# Fitting a nanobody to a Rhodovulum helix-turn-helix protein

The site on this helix-turn-helix domain-containing protein from Rhodovulum posed a problem of mixed chemistry. Hydrophobic side chains lay among charged ones, so a binder had to cover the former without leaving the latter buried and unpaired. All structures here were predicted, and every judgment of binding was computed from them rather than measured.

Target sequence: MTDSYPKPPAHAAPYVDILGSALAVRFLMAFGGAELYWAENPGERSRVVQIVGVDLASALARADLPPRVPLAKPWLAACLAHEGLSVAEIARTLHASDVAVRGWLRKNPYRPSPAMWGDA

Starting nanobody: QVQLQESGGGLVQAGGSLRLSCAASGNLLRFLIIGWYRQAPGKEREFVASIYLNGVTNYADSVKGRFTISRDNAKNTVYLQMNSLKPEDTAVYYCAVRELSGGRSPAESAYWGQGTQVTVSS

Co-folded model of the target and the binder:
């Protein structure tokens, strides 16, 4: 099974198609809700390049994506739970409440993994 | 493969300060959670502090107000500033990072440093 992450919502799917699920999760956590200028030849100091690399940053720029990067926190929560993060860790990662995270996880199926380690 | 190297430990008198550094091979932005843990002789390893990709920090109650985690993404280095040190802070301090596994084994997504000794004399 090459990708066991939860299925993305339609508005996140183009990012997953270009980046794969793990990089799309990192990208959307960093830029969700932001307006981005899509530079086709981004430099190595670009924040997008620092996360996804120059080739994938160029691929995103050529994909005719909207300038506003979508918020996809319910899907992101399910992906992080799939990776074994606790509700508290997910809440900190997504800057959300524990209550919101629990609600998102109830509504978005995922295949859980064992916790690797964690903070309180 | 990620290599982590702690430095900055040593012997310090109670009430003193130390700053620990953790240099990572590679870009810190790949990690969801970067943390410091410690282990005193005969005790289990315990959480000290963490910093998340979005900059949110978390601290163990025993260190709140005395310790500060920070990072310098340009230097790929995470810091633990330890002030008002107490003898009970004596331990080996480890940095650890967690990234998304991306279909790899869990062991390939969590990495630990070798540790640096902190000794606080009374």
């Amino acid at each position: 099974m090459t990708d066991s992450y939860p299925k993305p919502p339609a508005h996140a799917a183009p990012y997953v198609d270009i980046l794969g699920s793990a990089l799309a999760v990192r990208f959307l956590m960093a830029f969700g809700g932001a307006e981005l200028y899509w530079a086709e030849n981004p430099g190595e100091r670009s924040r997008v390049v620092q996360i996804v690399g120059v080739d994938l940053a160029s691929a995103l720029a050529r994909a005719d994506l909207p300038p506003r990067v979508p918020l996809a926190k319910p899907w992101l929560a399910a992906c992080l739970a799939h990776e074994g993060l606790s509700v508290a860790e997910i809440a900190r990662t997504l800057h959300a409440s524990d209550v919101a995270v629990r609600g998102w996880l109830r509504k978005n199926p995922y295949r859980p993994s064992p916790a690797m380690w964690g903070d309180a | 493969q990620v290599q982590l190297q702690e430095s900055g430990g040593g012997l310090v008198q109670a009430g003193g300060s130390l700053r620990l550094s953790c240099a990572a091979s590679g870009n810190l932005l790949r990690f969801l959670i970067i943390g410091w843990y410690r282990q005193a002789p005969g005790k289990e390893r315990e959480f000290v502090a963490s910093i998340y990709l979005n900059g949110v920090t978390n601290y163990a109650d025993s260190v709140k107000g005395r310790f500060t985690i920070s990072r310098d993404n340009a230097k790929n280095t995470v810091y633990l500033q330890m002030n008002s040190l107490k003898p009970e802070d004596t331990a080996v301090y480890y940095c650890a990072v967690r990234e998304l596994s991306g279909g790899r084994s869990p062991a390939e997504s969590a990495y630990w440093g070798q540790g640096t000794q902190v000794t606080v004399s009374s």

Numbering is sequential along each chain, not by an antibody scheme. Each variant was made from the incumbent, the best design so far, and only binder residues were changed.

## Variant 1

CDR3 received leucine in place of Arg98, asparagine for Leu100, histidine for Ser101 and leucine for Pro106. Arg98, Leu100 and Ser101 had converged on target Glu83, while Pro106 touched target Met116. In summary, the prediction was a large setback. No reliable pose emerged, possibly because hydrogen bonding to Glu83 was disrupted.

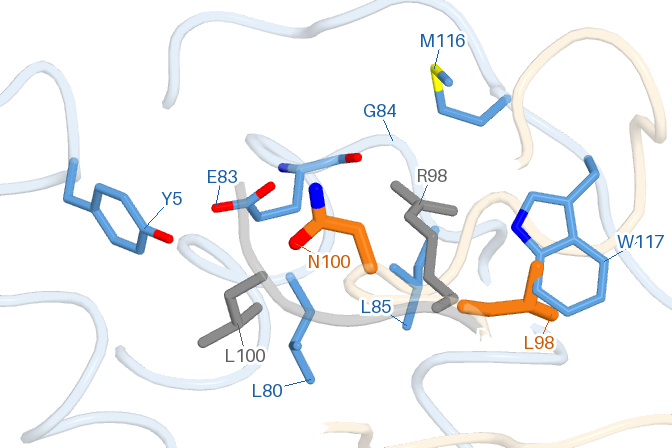
Asn100 and Leu98 (orange) overlaid on the earlier pose, with old side chains gray and target residues, including Glu83, Leu85 and Trp117, blue. Throughout, dashed lines are the polar contacts of just the one model drawn; the text follows the consensus of the predictions, so the two can differ.

## Variant 2

Lysine in place of Ile33 accompanied valine in place of Leu100. Ile33 had rested against target Leu85 and Glu89, and Leu100 against target Ala22, Val25 and Glu83. As a result, much predicted affinity was lost. The binder could not be placed confidently; charge beside Leu85 or shorter reach at position 100 might have spoiled packing.

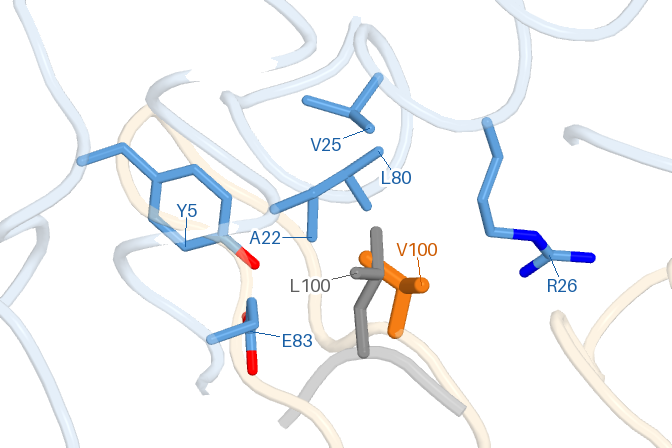
Valine in place of Leu100, overlaid on the earlier pose near target Ala22, Val25 and Glu83.

## Variant 3

This variant had tryptophan in place of Leu29, Tyr52 and Pro106, and tyrosine for Ala107. Leu29 had contacted target Arg26 and Gln50, Tyr52 had hydrogen-bonded to target Arg92 and Asp119, and the others adjoined target Met116. Binding was expected to decrease sharply. The pose was uncertain, perhaps through crowding by the larger rings.

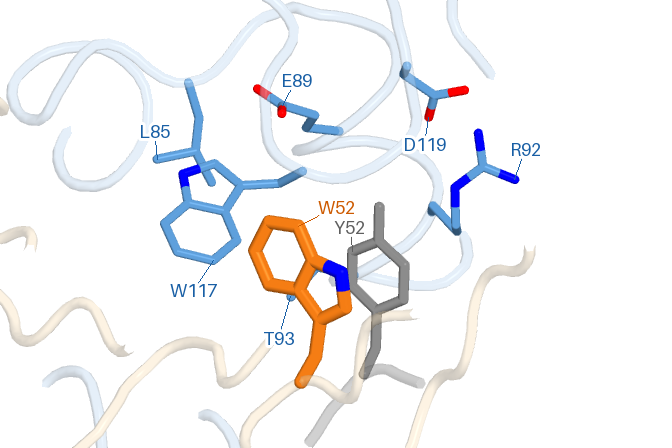
Tryptophan in place of Tyr52, near target Glu89, Arg92 and Asp119.

## Variant 4

Methionine in place of Tyr52 and proline in place of Ser101 altered hydrogen-bond partners of target Arg92 and Glu83, respectively. Swapped into the incumbent, they severely impaired modelled binding. No dependable complex appeared. Methionine lacks a hydroxyl and proline restricts the backbone, so either might have hurt.

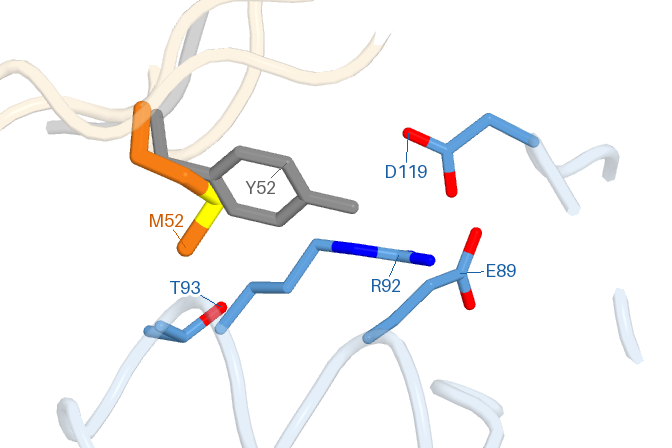
Methionine in place of Tyr52, overlaid on the earlier pose near target Glu89 and Arg92.

## Variant 5

Glutamate in place of Tyr52 and threonine for Val56 changed neighbours of target Arg92; glycine for Arg98 and asparagine for Ser101 changed partners of target Glu83. The computed verdict was a major setback. Contacts could not be assigned, but removing two large side chains plausibly hollowed out the interface.

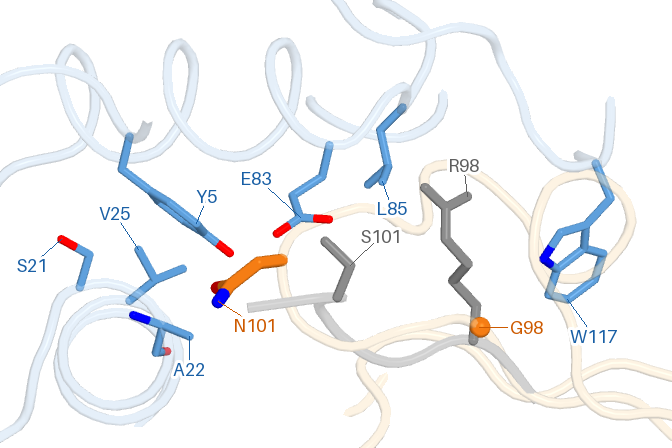
New Gly98 and Asn101, overlaid on the earlier pose near target Glu83, Leu85 and Trp117.

## Variant 6

The changes were glutamine in place of Asn27, leucine for Tyr52, proline for Ala96 and alanine for Val97. Asn27 had bonded to target Gln50's backbone and Tyr52 to target Arg92 and Asp119; the others grazed target Trp117. Predicted affinity fell steeply as a result. The pose was unresolved, with lost hydrogen bonds or proline strain as possible causes.

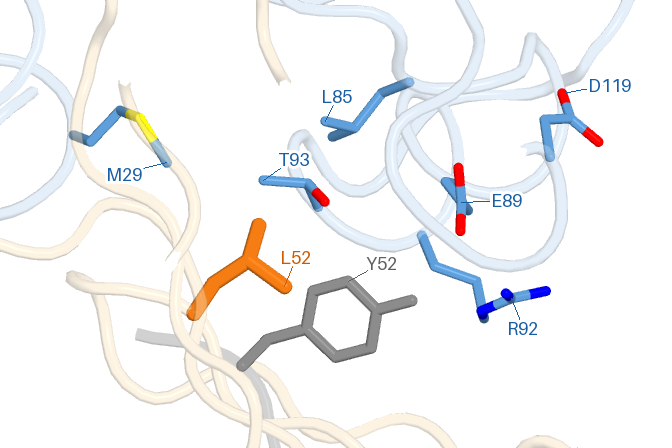
Leucine in place of Tyr52, near target Glu89, Arg92 and Thr93.

## Variant 7

Lysine in place of Arg30 came with aspartate for Asn54, arginine for Asn58 and proline for Ala96. Both asparagines had contacted target Arg92, while Arg30 and Ala96 brushed target Arg26 and Trp117, respectively. Binding was expected to drop far below the incumbent's. No convincing pose resulted; repulsion between the new arginine and Arg92 was one possibility.

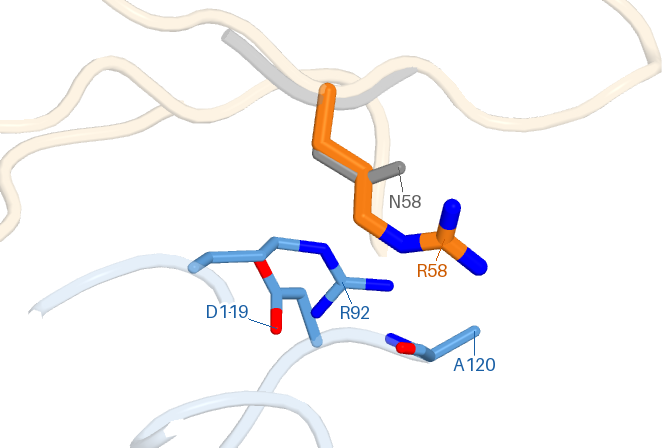
Arginine in place of Asn58, overlaid on the earlier pose near target Arg92 and Asp119.

## Variant 8

Lysine in place of Arg30 returned, with glycine in place of Asn58, which had leaned on target Arg92 and hydrogen-bonded to target Asp119. The pair greatly impaired predicted binding and left the placement uncertain. Losing side-chain packing at position 58 seemed the likelier cause, although it was not isolated.

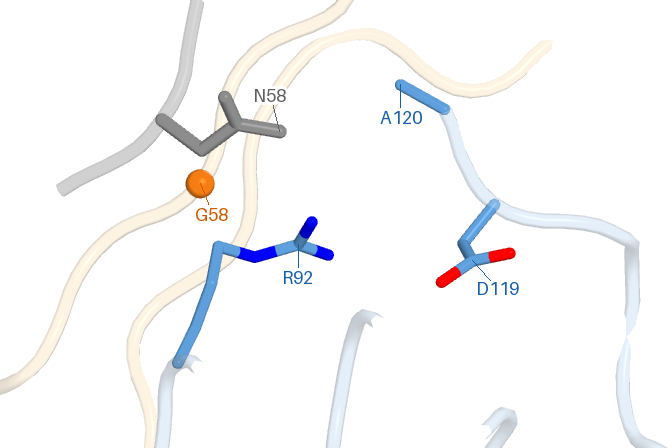
Glycine in place of Asn58, near target Arg92 and Asp119.

## Variant 9

Histidine in place of Arg30 joined proline for Leu32, leucine for Tyr52 and valine for Asn58. Leu32 had covered target Met29 and Leu85, while Tyr52 and Asn58 shared target Arg92 and Asp119. Overall, a severe setback was predicted. No trustworthy pose remained, perhaps because CDR1 and CDR2 were disturbed together.

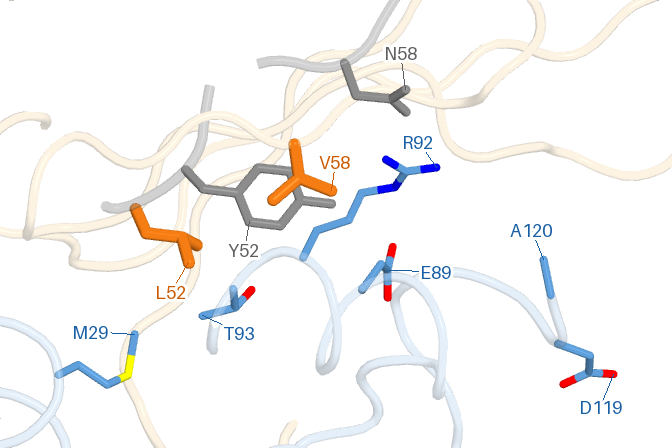
New Leu52 and Val58, near target Glu89, Arg92 and Asp119.

## Variant 10

Glutamate in place of Leu29 was paired with glutamine in place of Glu99. Leu29 had touched target Gln50 and bonded through its backbone to target Arg26; Glu99 had no lasting contact. As a result, predicted affinity was gained, and both changes were carried forward.

Glu29 only grazed target Arg26, and Gln99 target Glu83. Elsewhere, Asn54 gained a hydrogen bond to target His95, the Gly102 and Gly103 backbones bonded to target Ser4, and Tyr52 lost its packing against target Thr93. Adding negative charge near an arginine and removing it near a glutamate may have improved the electrostatic match.

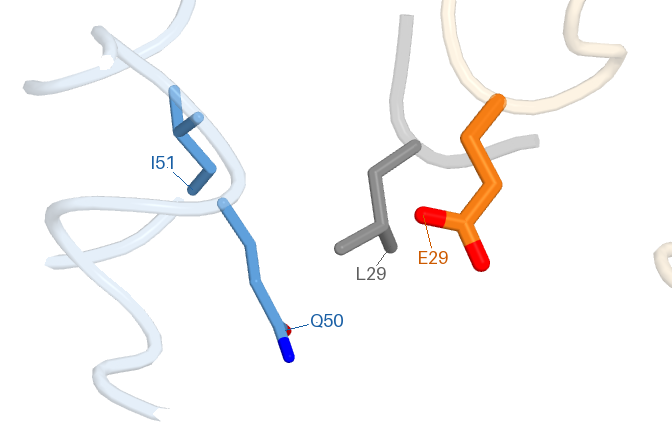
Glutamate in place of Leu29, near target Gln50 and Ile51.

## Variant 11

Phenylalanine in place of Tyr52 altered a hydrogen-bond partner of target Arg92 and Asp119, while asparagine in place of Ala110 altered a contact with target Trp117. Binding was expected to decrease greatly.

Phe52 lay against target Leu85 and Glu89 without those hydrogen bonds, and Asn110 merely skimmed target Met116. A new salt bridge from Glu29 to target Arg26 apparently could not compensate. Either the missing hydroxyl or the lost tryptophan contact could have been responsible.

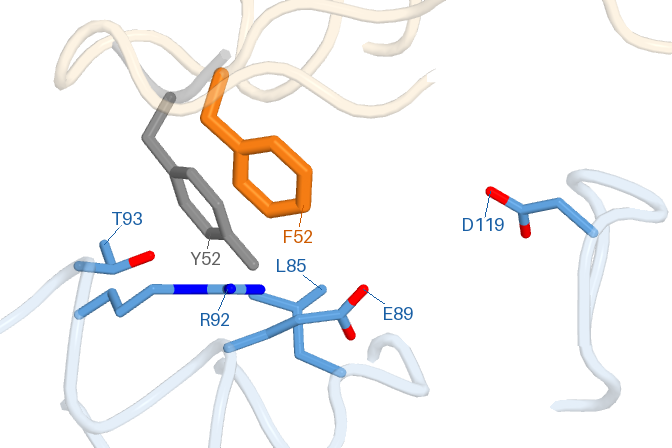
Phenylalanine in place of Tyr52, near target Leu85, Glu89 and Arg92.

## Variant 12

Isoleucine in place of both Leu32 and Leu53 came with threonine for Asn58 and alanine for Ser101. On the target, Leu32 had covered Met29 and Leu85, Leu53 had brushed Arg26 and Met29, Asn58 had bonded to Arg92 and Asp119, and Ser101 to Glu83. Swapped in, the changes boosted predicted binding, and all four were kept.

Ile32 retained only target Leu85, and Ile53 had no persistent partner. Thr58 still pressed against target Arg92 without hydrogen bonding, and Ala101 kept the backbone bond to target Glu83. These sparser contacts did not explain the gain.

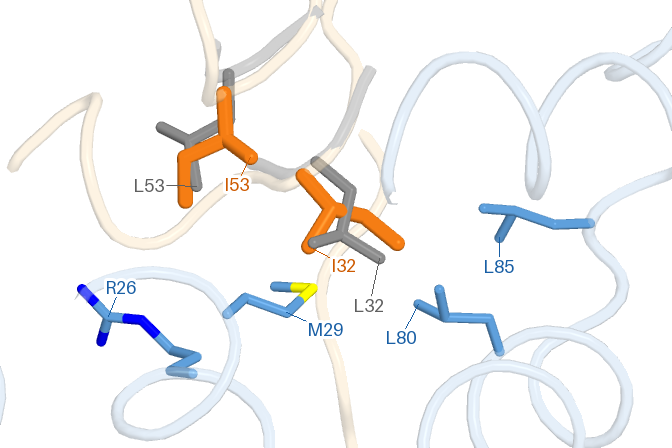
Isoleucine in place of Leu32 and Leu53, near target Arg26, Met29 and Leu85.

## Variant 13

Histidine in place of Tyr52 accompanied glutamine for Asn54, aspartate for Ser109 and glutamate for Ala110. Tyr52 and Asn54 had bonded to target Arg92, Ser109 had grazed target Glu83, and Ala110 had met target Trp117. The prediction amounted to a large setback.

The binder adopted a different pose, with His52 bonding to target Glu83, Gln54 against target Met29 and Leu85, and neither new acid engaged. The replaced residues had probably helped fix its orientation.

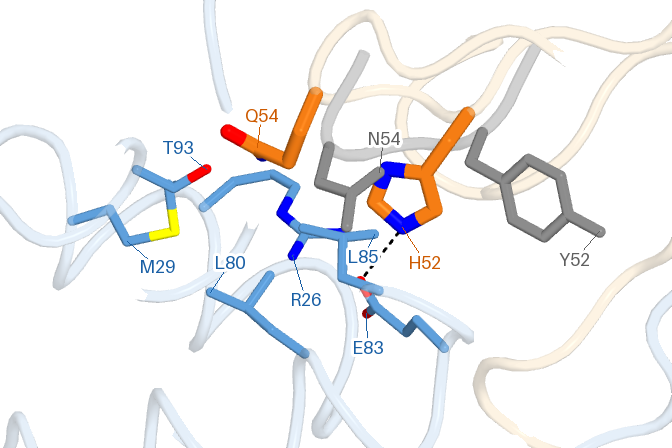
The His52 and Gln54 changes near target Met29, Glu83 and Leu85, with the old binder overlaid on the new pose.

## Variant 14

Isoleucine in place of Ser50 joined histidine for Arg98, asparagine for Gln99 and tyrosine for Ala110. Ser50 and Gln99 had made little contact, but Arg98 now formed a salt bridge with target Glu89 and, like Ala110, touched target Trp117. Much computed affinity was lost. No pose was credible, possibly reflecting a broken salt bridge or crowding at Trp117.

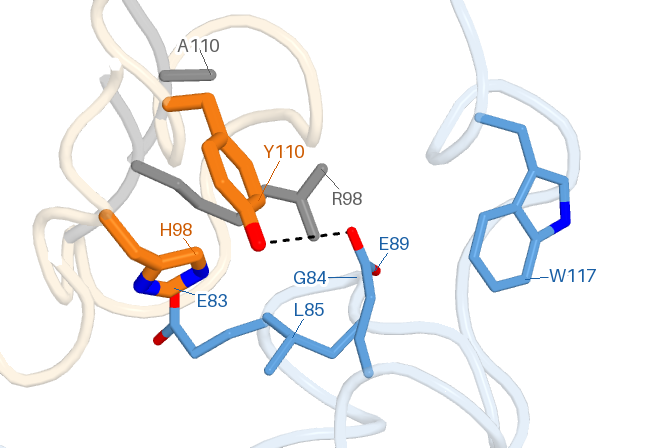
New His98 and Tyr110, near target Leu85, Glu89 and Trp117.

## Variant 15

Tryptophan in place of Arg30 came with lysine for Ile33, alanine for Tyr52 and tyrosine for Ser109. Ile33 and Tyr52 had both lain against target Glu89; the others were peripheral. Binding was expected to fall sharply. The arrangement was uncertain, but lost packing around Glu89 offered a plausible reason.

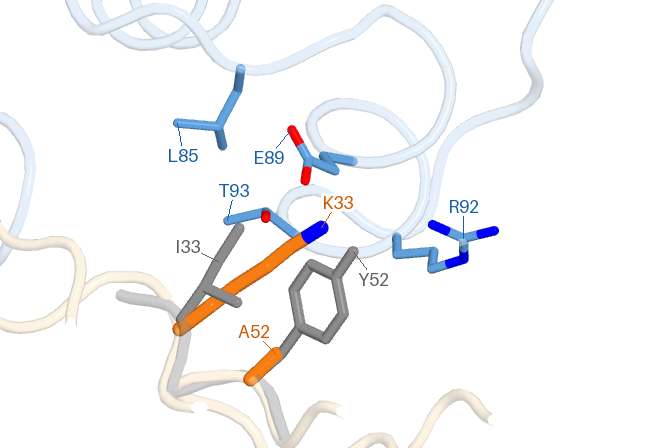
New Lys33 and Ala52, overlaid on the earlier pose near target Leu85, Glu89 and Arg92.

## Variant 16

Phenylalanine in place of Tyr52 and tyrosine in place of Thr58 changed two residues touching target Arg92. Introduced into the incumbent, they strongly impaired modelled binding, and no reliable pose emerged. The lost hydroxyl was again a suspect, as was the bulk at position 58.

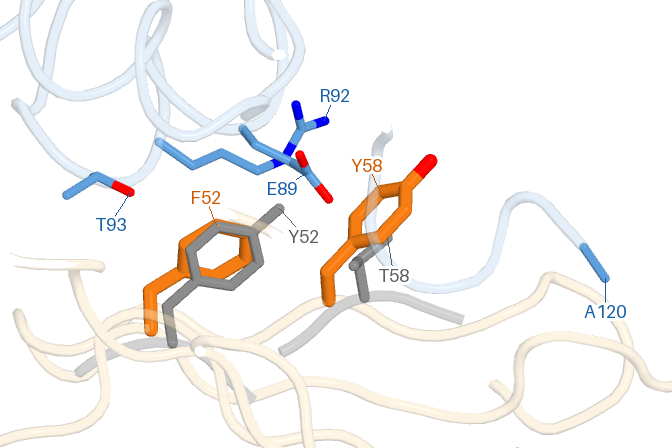
New Phe52 and Tyr58, near target Glu89, Arg92 and Ala120.

## What the predictions favored

Variant 12 was the overall best, with predicted binding far better than the start's and a moderately confident interface. It carried Glu29 and Gln99 from variant 10, plus Ile32, Ile53, Thr58 and Ala101.

Final sequence: QVQLQESGGGLVQAGGSLRLSCAASGNLERFIIIGWYRQAPGKEREFVASIYINGVTTYADSVKGRFTISRDNAKNTVYLQMNSLKPEDTAVYYCAVRQLAGGRSPAESAYWGQGTQVTVSS

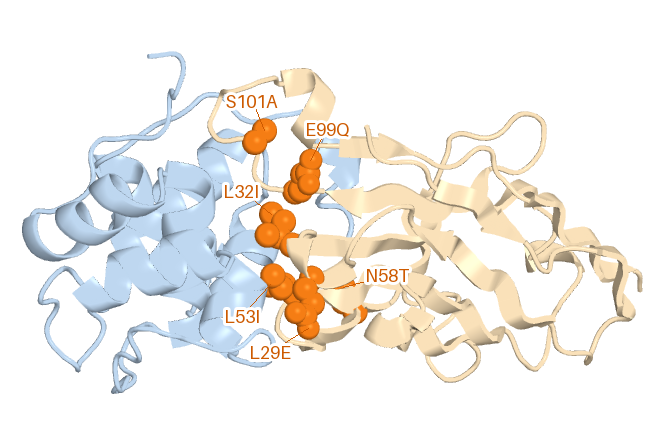
The final complex, with the target pale blue, the binder pale orange and side chains that differ from the start as orange spheres.

The predictions favored aliphatic residues at binder positions 32 and 33 over target Leu85, and Leu100 against target Val25. Around target Arg92, they favored Tyr52 for packing and hydrogen bonding, Asn54 for bonds to the backbone, and compact side chains at 56 and 58. Binder Arg98 paired with target Glu89 and joined Ala96, Ala110 and Trp112 around target Trp117. At position 101, a backbone bond to target Glu83 appeared sufficient. An acid at 29 together with a neutral amide at 99 suited the nearby target charges.

The predictions argued against replacing Tyr52 or Arg98, putting lysine at 33, enlarging Ala110 or introducing prolines at the interface. Every variant containing such a change fared far worse in the models, although each also carried other changes, so individual blame remained an inference.